Biochemist: How does a binder grip a surface where greasy side chains lie among charges and backbone groups that water already satisfies? That is the problem set by this DUF1840 domain-containing protein from a Pseudomonadales bacterium.

The target sequence is: MLIRFKSDKSGSFIMQESVAAPLLRMMGMSGGTEGAVSEDALRAALQHLEAALAAEQQPQQEREEDDEGEDEEEPVIGLAVRATPLLEMLRKAQAADGYVMWQPD

The starting minibinder is: SKKPSEKDIEIIVADFFAAKTLSELKNKVKKYLKKNGYKNVDKEEFKAKLKEYLKQFENKEFQEEVLKHIEAAIIAIQKEEAQ

The two are predicted to dock like this:
Amino acid sequence: MLIRFKSDKSGSFIMQESVAAPLLRMMGMSGGTEGAVSEDALRAALQHLEAALAAEQQPQQEREEDDEGEDEEEPVIGLAVRATPLLEMLRKAQAADGYVMWQPD
Amino acid sequence: SKKPSEKDIEIIVADFFAAKTLSELKNKVKKYLKKNGYKNVDKEEFKAKLKEYLKQFENKEFQEEVLKHIEAAIIAIQKEEAQ
């Protein structure tokens, strides 16, 4: 299932539900595939998401580079990279008093 | 050679977000292209549309990472089909 994120301050984008659901939980949203945030709820969602992503990055500070050859099972991108479009959308909306919403595409 | 639609680009970028490895990304993109009848992808047209779509994001390092990984996946797919 694809989830579309929309805002009055940004272009829209889609994510697979498997990617969107963890990010929405980090925003403090209770399950489900649709919702919206504005004003204080938007600020809280952004703060929660930023805090959760910062906590996720700490575990990898221990080893960084374990180049044991070409292990194709190694993650190519981290959760923080996947979150970039949503973070930018939330930040733009907060700065401009906009909204962010999401729904099944 | 078929031109990718804007929807194709959105879905392939969503595949990038869902993939954990370059191999997984390649397999997702290959499956999508085969399912939608793409036999030969015009790499230049695809790259141009992908760049245009990625411009909506401010982070240029992010744009470059997505572009590089998706291009690598397409190149790998085409190498497999040439064999």

Structural biologist: It has to cover the nonpolar patches while replacing the hydrogen bonds of displaced water. All structures and binding changes here are computed rather than measured. Each trial is compared with the template, the best design so far, and its mutations are kept only if it ranks better.

Biochemist: Take F17I/A18S. Binder F17 touches target V19, R82 and P85, and A18 touches target Q16.

Structural biologist: The pair ranks better and becomes the template. I17 trades target P85 for M15 and keeps a backbone hydrogen bond to R82, while binder K20 and S23 gain bonds to target I77 and E74. The neighboring loop may sit better, though neither mutation can be credited alone.

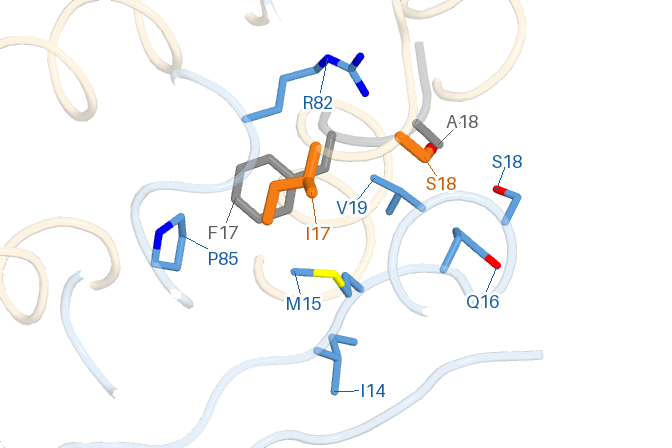
F17I/A18S near target M15, Q16 and R82, with old side chains gray, new ones orange and target residues blue. Throughout, dashed lines are the polar contacts of just the one model drawn; the discussion ignores those that don't recur across predictions.

Biochemist: What about K20G/E65F/Q78N? Only K20 has a steady contact, backbone to backbone with target I77.

Structural biologist: Computed binding goes down. F65 reaches target I77 and V81, but G20 loses the backbone bond. The added packing apparently fails to compensate.

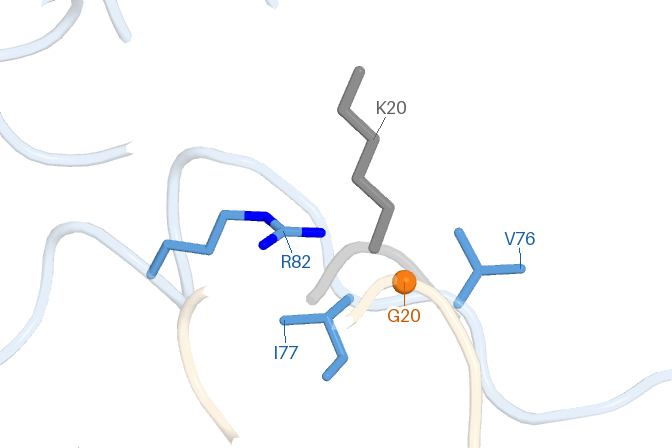
K20G beside target V76, I77 and R82.

Biochemist: E10R/E58T replaces the glutamates that form salt bridges with target R4 and K92.

Structural biologist: It ranks far worse. T58 hydrogen-bonds to target E88, but both bridges vanish, as does binder K7's bridge to target D105. Placing arginine near target R4 probably adds repulsion.

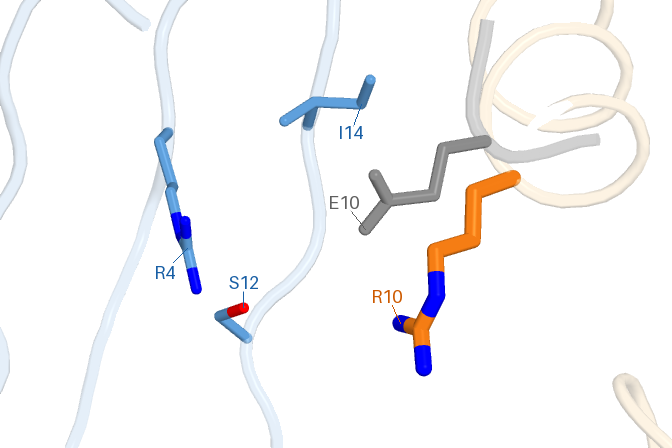
E10R with target R4, S12 and I14.

Biochemist: And A19G/S23E? A19's backbone bonds to target R82, and S23 bonds to target E74.

Structural biologist: That is expected to hurt. Both positions lose their hydrogen bonds. Glycine may loosen the loop, and glutamate is a poor partner for the acidic target E74.

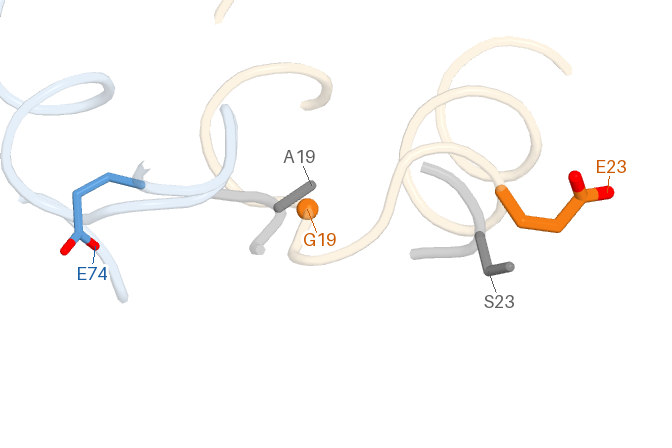
A19G/S23E near target E74.

Biochemist: A14V/F57L changes residues resting on target I14 and P85, respectively.

Structural biologist: The calculation strongly disfavors it. V14 adds target M15 and Q16, and L57 keeps P85, but the binder's K7 bridge and E58 backbone bond disappear. Extra bulk at 14 may displace the helix.

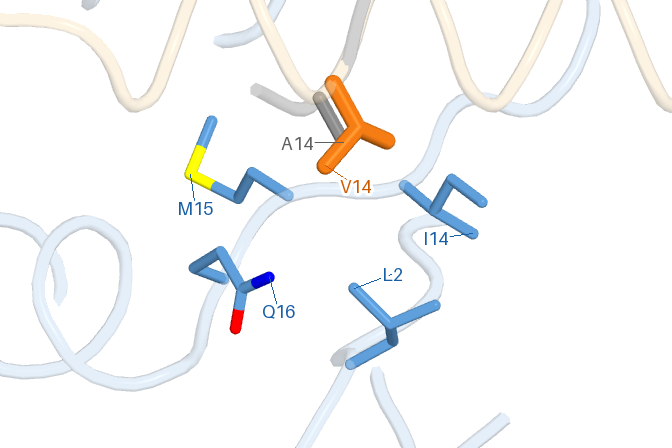
A14V against target I14, M15 and Q16.

Biochemist: How does S18Q/S23L/H69E fare? Those binder residues contact target Q16, E74 and I77, in that order.

Structural biologist: It ranks worse. Q18 reaches V19 and S18 of the target, but L23 and E69 have no lasting partners. Losing the bonds to target E74 and the cover on I77 plausibly outweighs the gain.

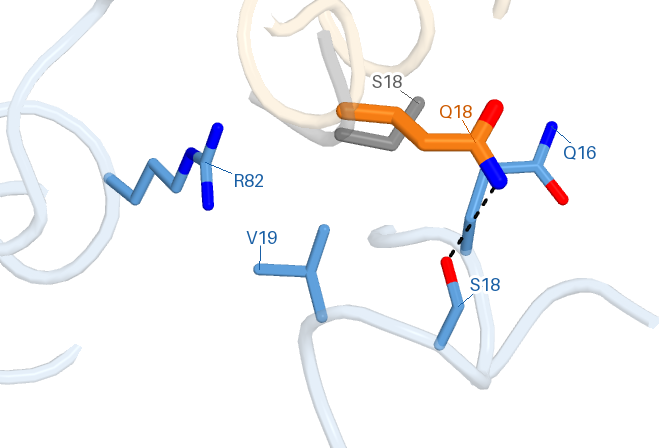
S18Q among target Q16, S18 and V19.

Biochemist: In I17M/F57S, I17 starts against target M15, V19 and R82, and F57 against P85.

Structural biologist: Computed binding goes down sharply. M17 leaves target M15 and V19 for I77, while S57 exchanges P85 for a hydrogen bond to E88. Both nonpolar patches are probably less well covered.

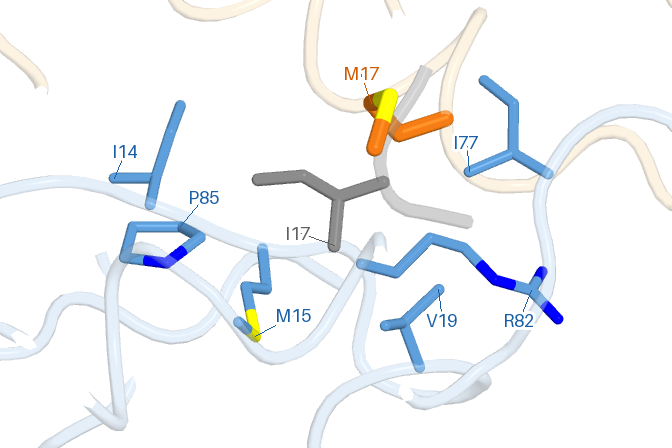
I17M with target M15, V19, I77 and R82.

Biochemist: What of F46L/N59D? F46 has no steady target contact, while N59 touches target T84 and makes a backbone bond to E88.

Structural biologist: It is computed to be unfavorable. D59 keeps both contacts but brings negative charge beside target E88, a likely penalty. Binder K20 and S23 also lose backbone bonds.

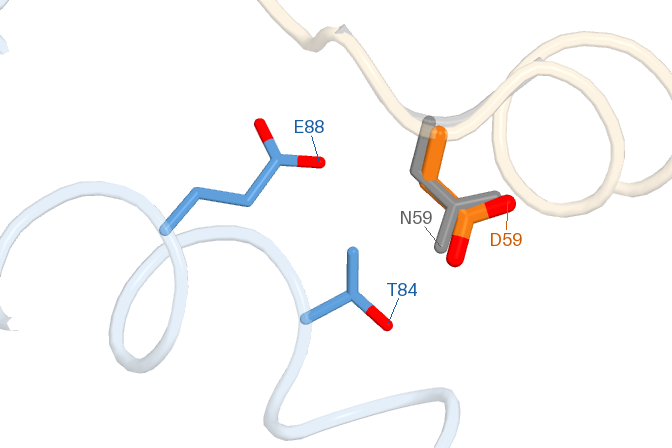
N59D beside target T84 and E88.

Biochemist: I17V/H69M alters the isoleucine on target M15, V19 and R82, and the histidine on I77.

Structural biologist: This trial ranks worse. M69 adds target V76, but V17 retains only R82. Valine may be too short to span the patch.

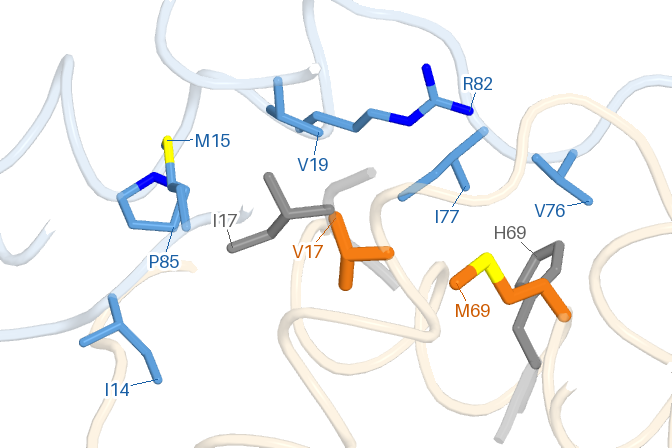
I17V/H69M with target M15, V19, V76, I77 and R82.

Biochemist: And S23L/Q56W/E58D? S23 bonds to target E74, Q56 grazes G11 and S12, and E58 engages E88 and K92.

Structural biologist: The calculation disfavors it. W56 rests on target G11 and D58 keeps the K92 bridge, but the mutated positions lose their bonds to E74 and E88, which may explain the decline.

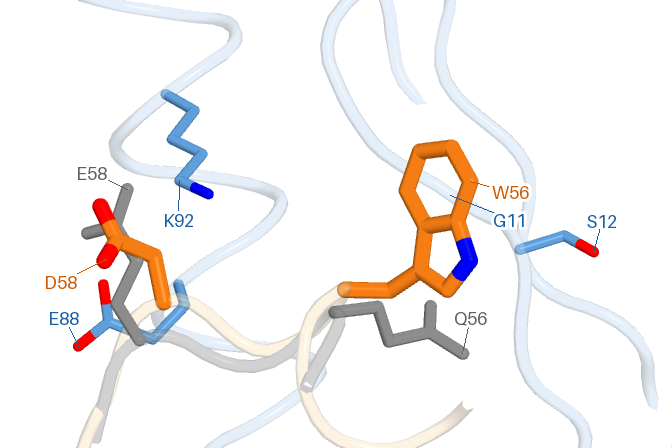
E58D/Q56W near target G11, S12, E88 and K92.

Biochemist: T21Y/H69I replaces a threonine hydrogen-bonded to target E74 and the histidine on target I77.

Structural biologist: It is expected to hurt considerably. Y21 lies against target E73 instead, I69 makes no steady contact, and binder K20 loses its backbone bond. The loop may not accommodate a large ring.

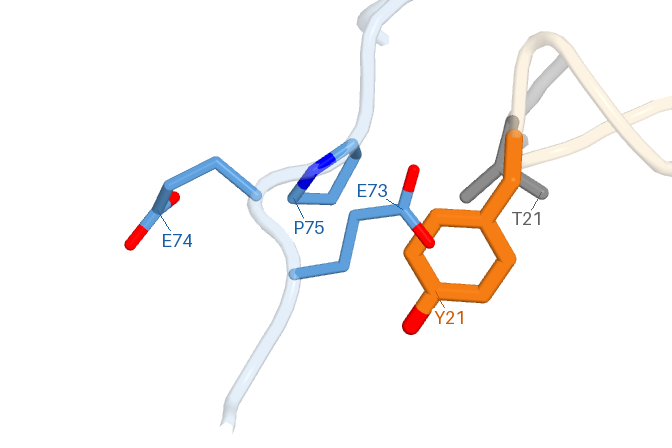
T21Y beside target E73, E74 and P75.

Biochemist: What happens with A19S/K20G? Their backbones bond to target R82 and I77.

Structural biologist: Computed binding goes up, making this the template. Both bonds persist, and binder S18 gains one to the backbone of target Q16. G20 lost its bond in the earlier combination, so its effect seems to depend on the accompanying mutations.

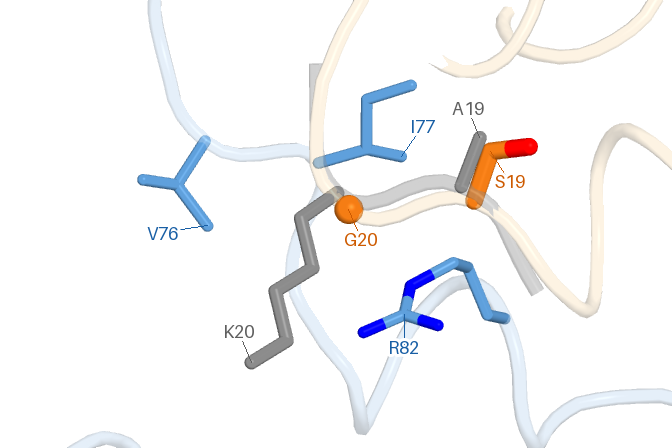
K20G/A19S with target V76, I77 and R82.

Biochemist: In A14M/E58S, A14 starts on target I14, and E58 on target E88 and K92.

Structural biologist: The pair ranks far worse. M14 spreads onto target L2, M15 and Q16, and S58 bonds to E88, but the bridges to K92 and D105 go. As with valine, crowding at 14 is plausible.

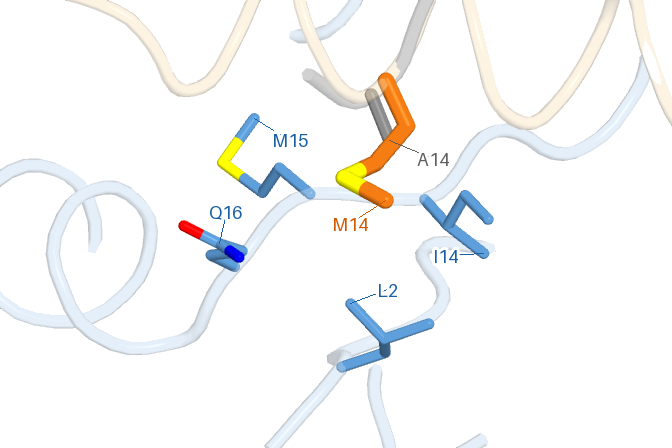
A14M against target L2, I14, M15 and Q16.

Biochemist: And I17F/S18K? I17 now touches target M15 and R82, and binder S18 bonds to target Q16.

Structural biologist: It is computed to be highly unfavorable. F17 recovers its original contacts but leaves target M15, while K18 touches V19 and loses the Q16 bond. This probably undoes the fit of the smaller pair.

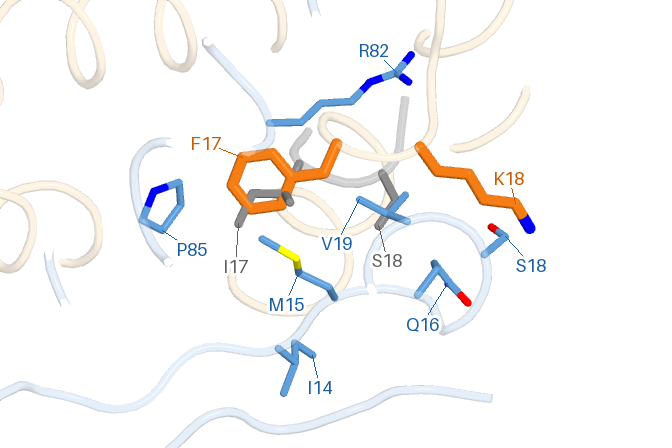
I17F/S18K among target M15, Q16, V19, R82 and P85.

Biochemist: F16Y/S18T adds a hydroxyl to the ring on target I77 and a methyl to the serine on target Q16.

Structural biologist: Computed binding goes down steeply. Y16 stays on target I77, but binder H69 leaves it. T18 touches target V19 and loses the Q16 bond. Branching may misalign its hydroxyl, or burying tyrosine's may be costly.

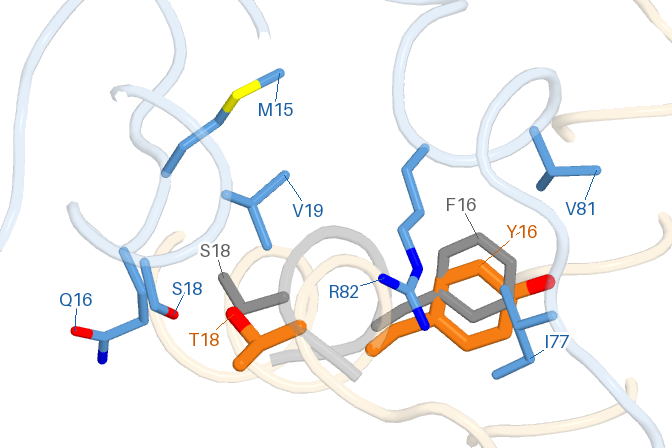
S18T/F16Y near target Q16, V19 and I77.

Biochemist: What about K7R/D15L/L67V? K7 bridges to target D105 near R4, D15 brushes target Q16, and V67 replaces a leucine with no steady target contact.

Structural biologist: The calculation favors it, and it becomes the template. R7 keeps the bridge, and binder K28 gains a hydrogen bond to target Q16. The mutated positions' own contacts are unchanged and do not explain the gain.

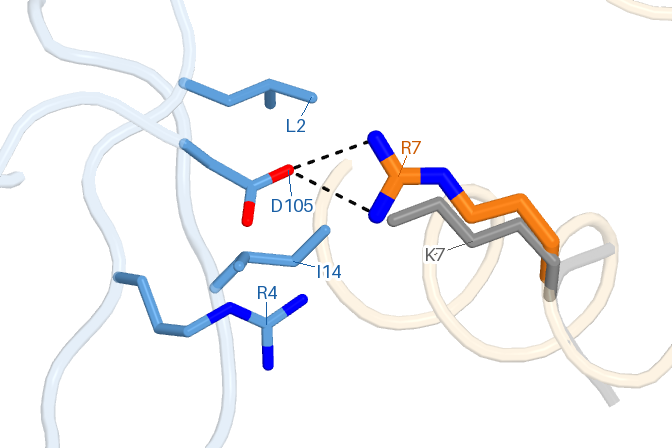
K7R with target R4 and D105.

Biochemist: I11M/E58R changes a residue skimming target L2 and I14, and the glutamate on target E88 and K92.

Structural biologist: It ranks about the same, so the template stays. R58 keeps the backbone bond to target E88 but faces K92 with like charge. New contacts from M11 to target L2 and from binder L22 to target P75 may offset that.

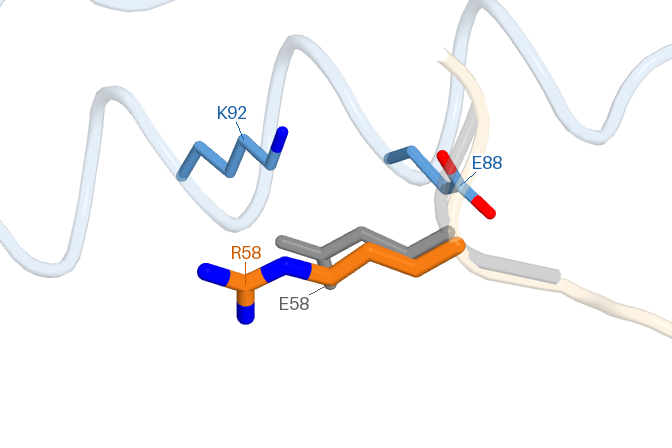
E58R beside target E88 and K92.

Biochemist: And E10Q/A14L/Y53F? E10 bridges to target R4, both E10 and A14 touch I14, and Y53 grazes S12 and F13.

Structural biologist: It ranks far worse. L14 still touches target I14, but Q10 and F53 lack steady partners, and the bridges to target R4 and D105 disappear. Lost charge and added bulk may together unseat the first helix.

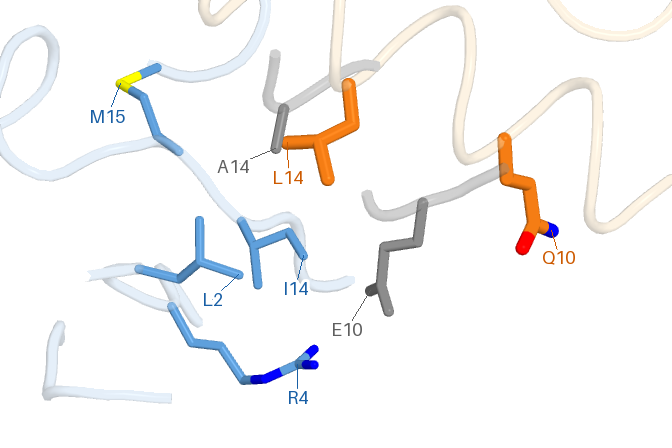
A14L/E10Q near target R4, I14 and M15.

Biochemist: Which design is best overall?

Structural biologist: The one carrying K7R/D15L/F17I/A18S/A19S/K20G/L67V. It ranks far better than the start, with a confidently predicted interface.

Its sequence is: SKKPSERDIEIIVALFISSGTLSELKNKVKKYLKKNGYKNVDKEEFKAKLKEYLKQFENKEFQEEVVKHIEAAIIAIQKEEAQ

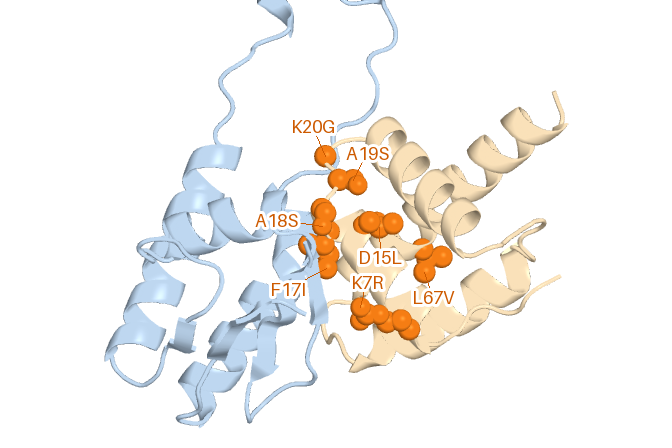
The final complex, with the target pale blue, the binder pale orange and side chains that differ from the start as orange spheres.

Biochemist: So what does this target want from a binder?

Structural biologist: Mutations come in groups, so individual preferences are inferred. Along the binder's first helix, the predictions favor a positive residue at 7 for target D105, glutamate at 10 for R4, alanine at 14 against I14, phenylalanine at 16 on I77, isoleucine at 17 for M15 and R82, and serine at 18 for Q16.

In the following stretch, they favor binder S19 and G20 making backbone bonds to target R82 and I77, with small hydroxyl residues at 21 and 23 beside target E74. Binder F57 and F62 cover target P85, H69 covers I77, and the backbone at 58 and 59 holds E88. Glutamate at 58 suits target K92, though that bridge appears replaceable.

The predictions disfavor designs with more bulk at binder positions 14, 18 or 21, positive charge at 10, or acids at 23 and 59. Extra contacts seldom pay when they cost existing hydrogen bonds and salt bridges.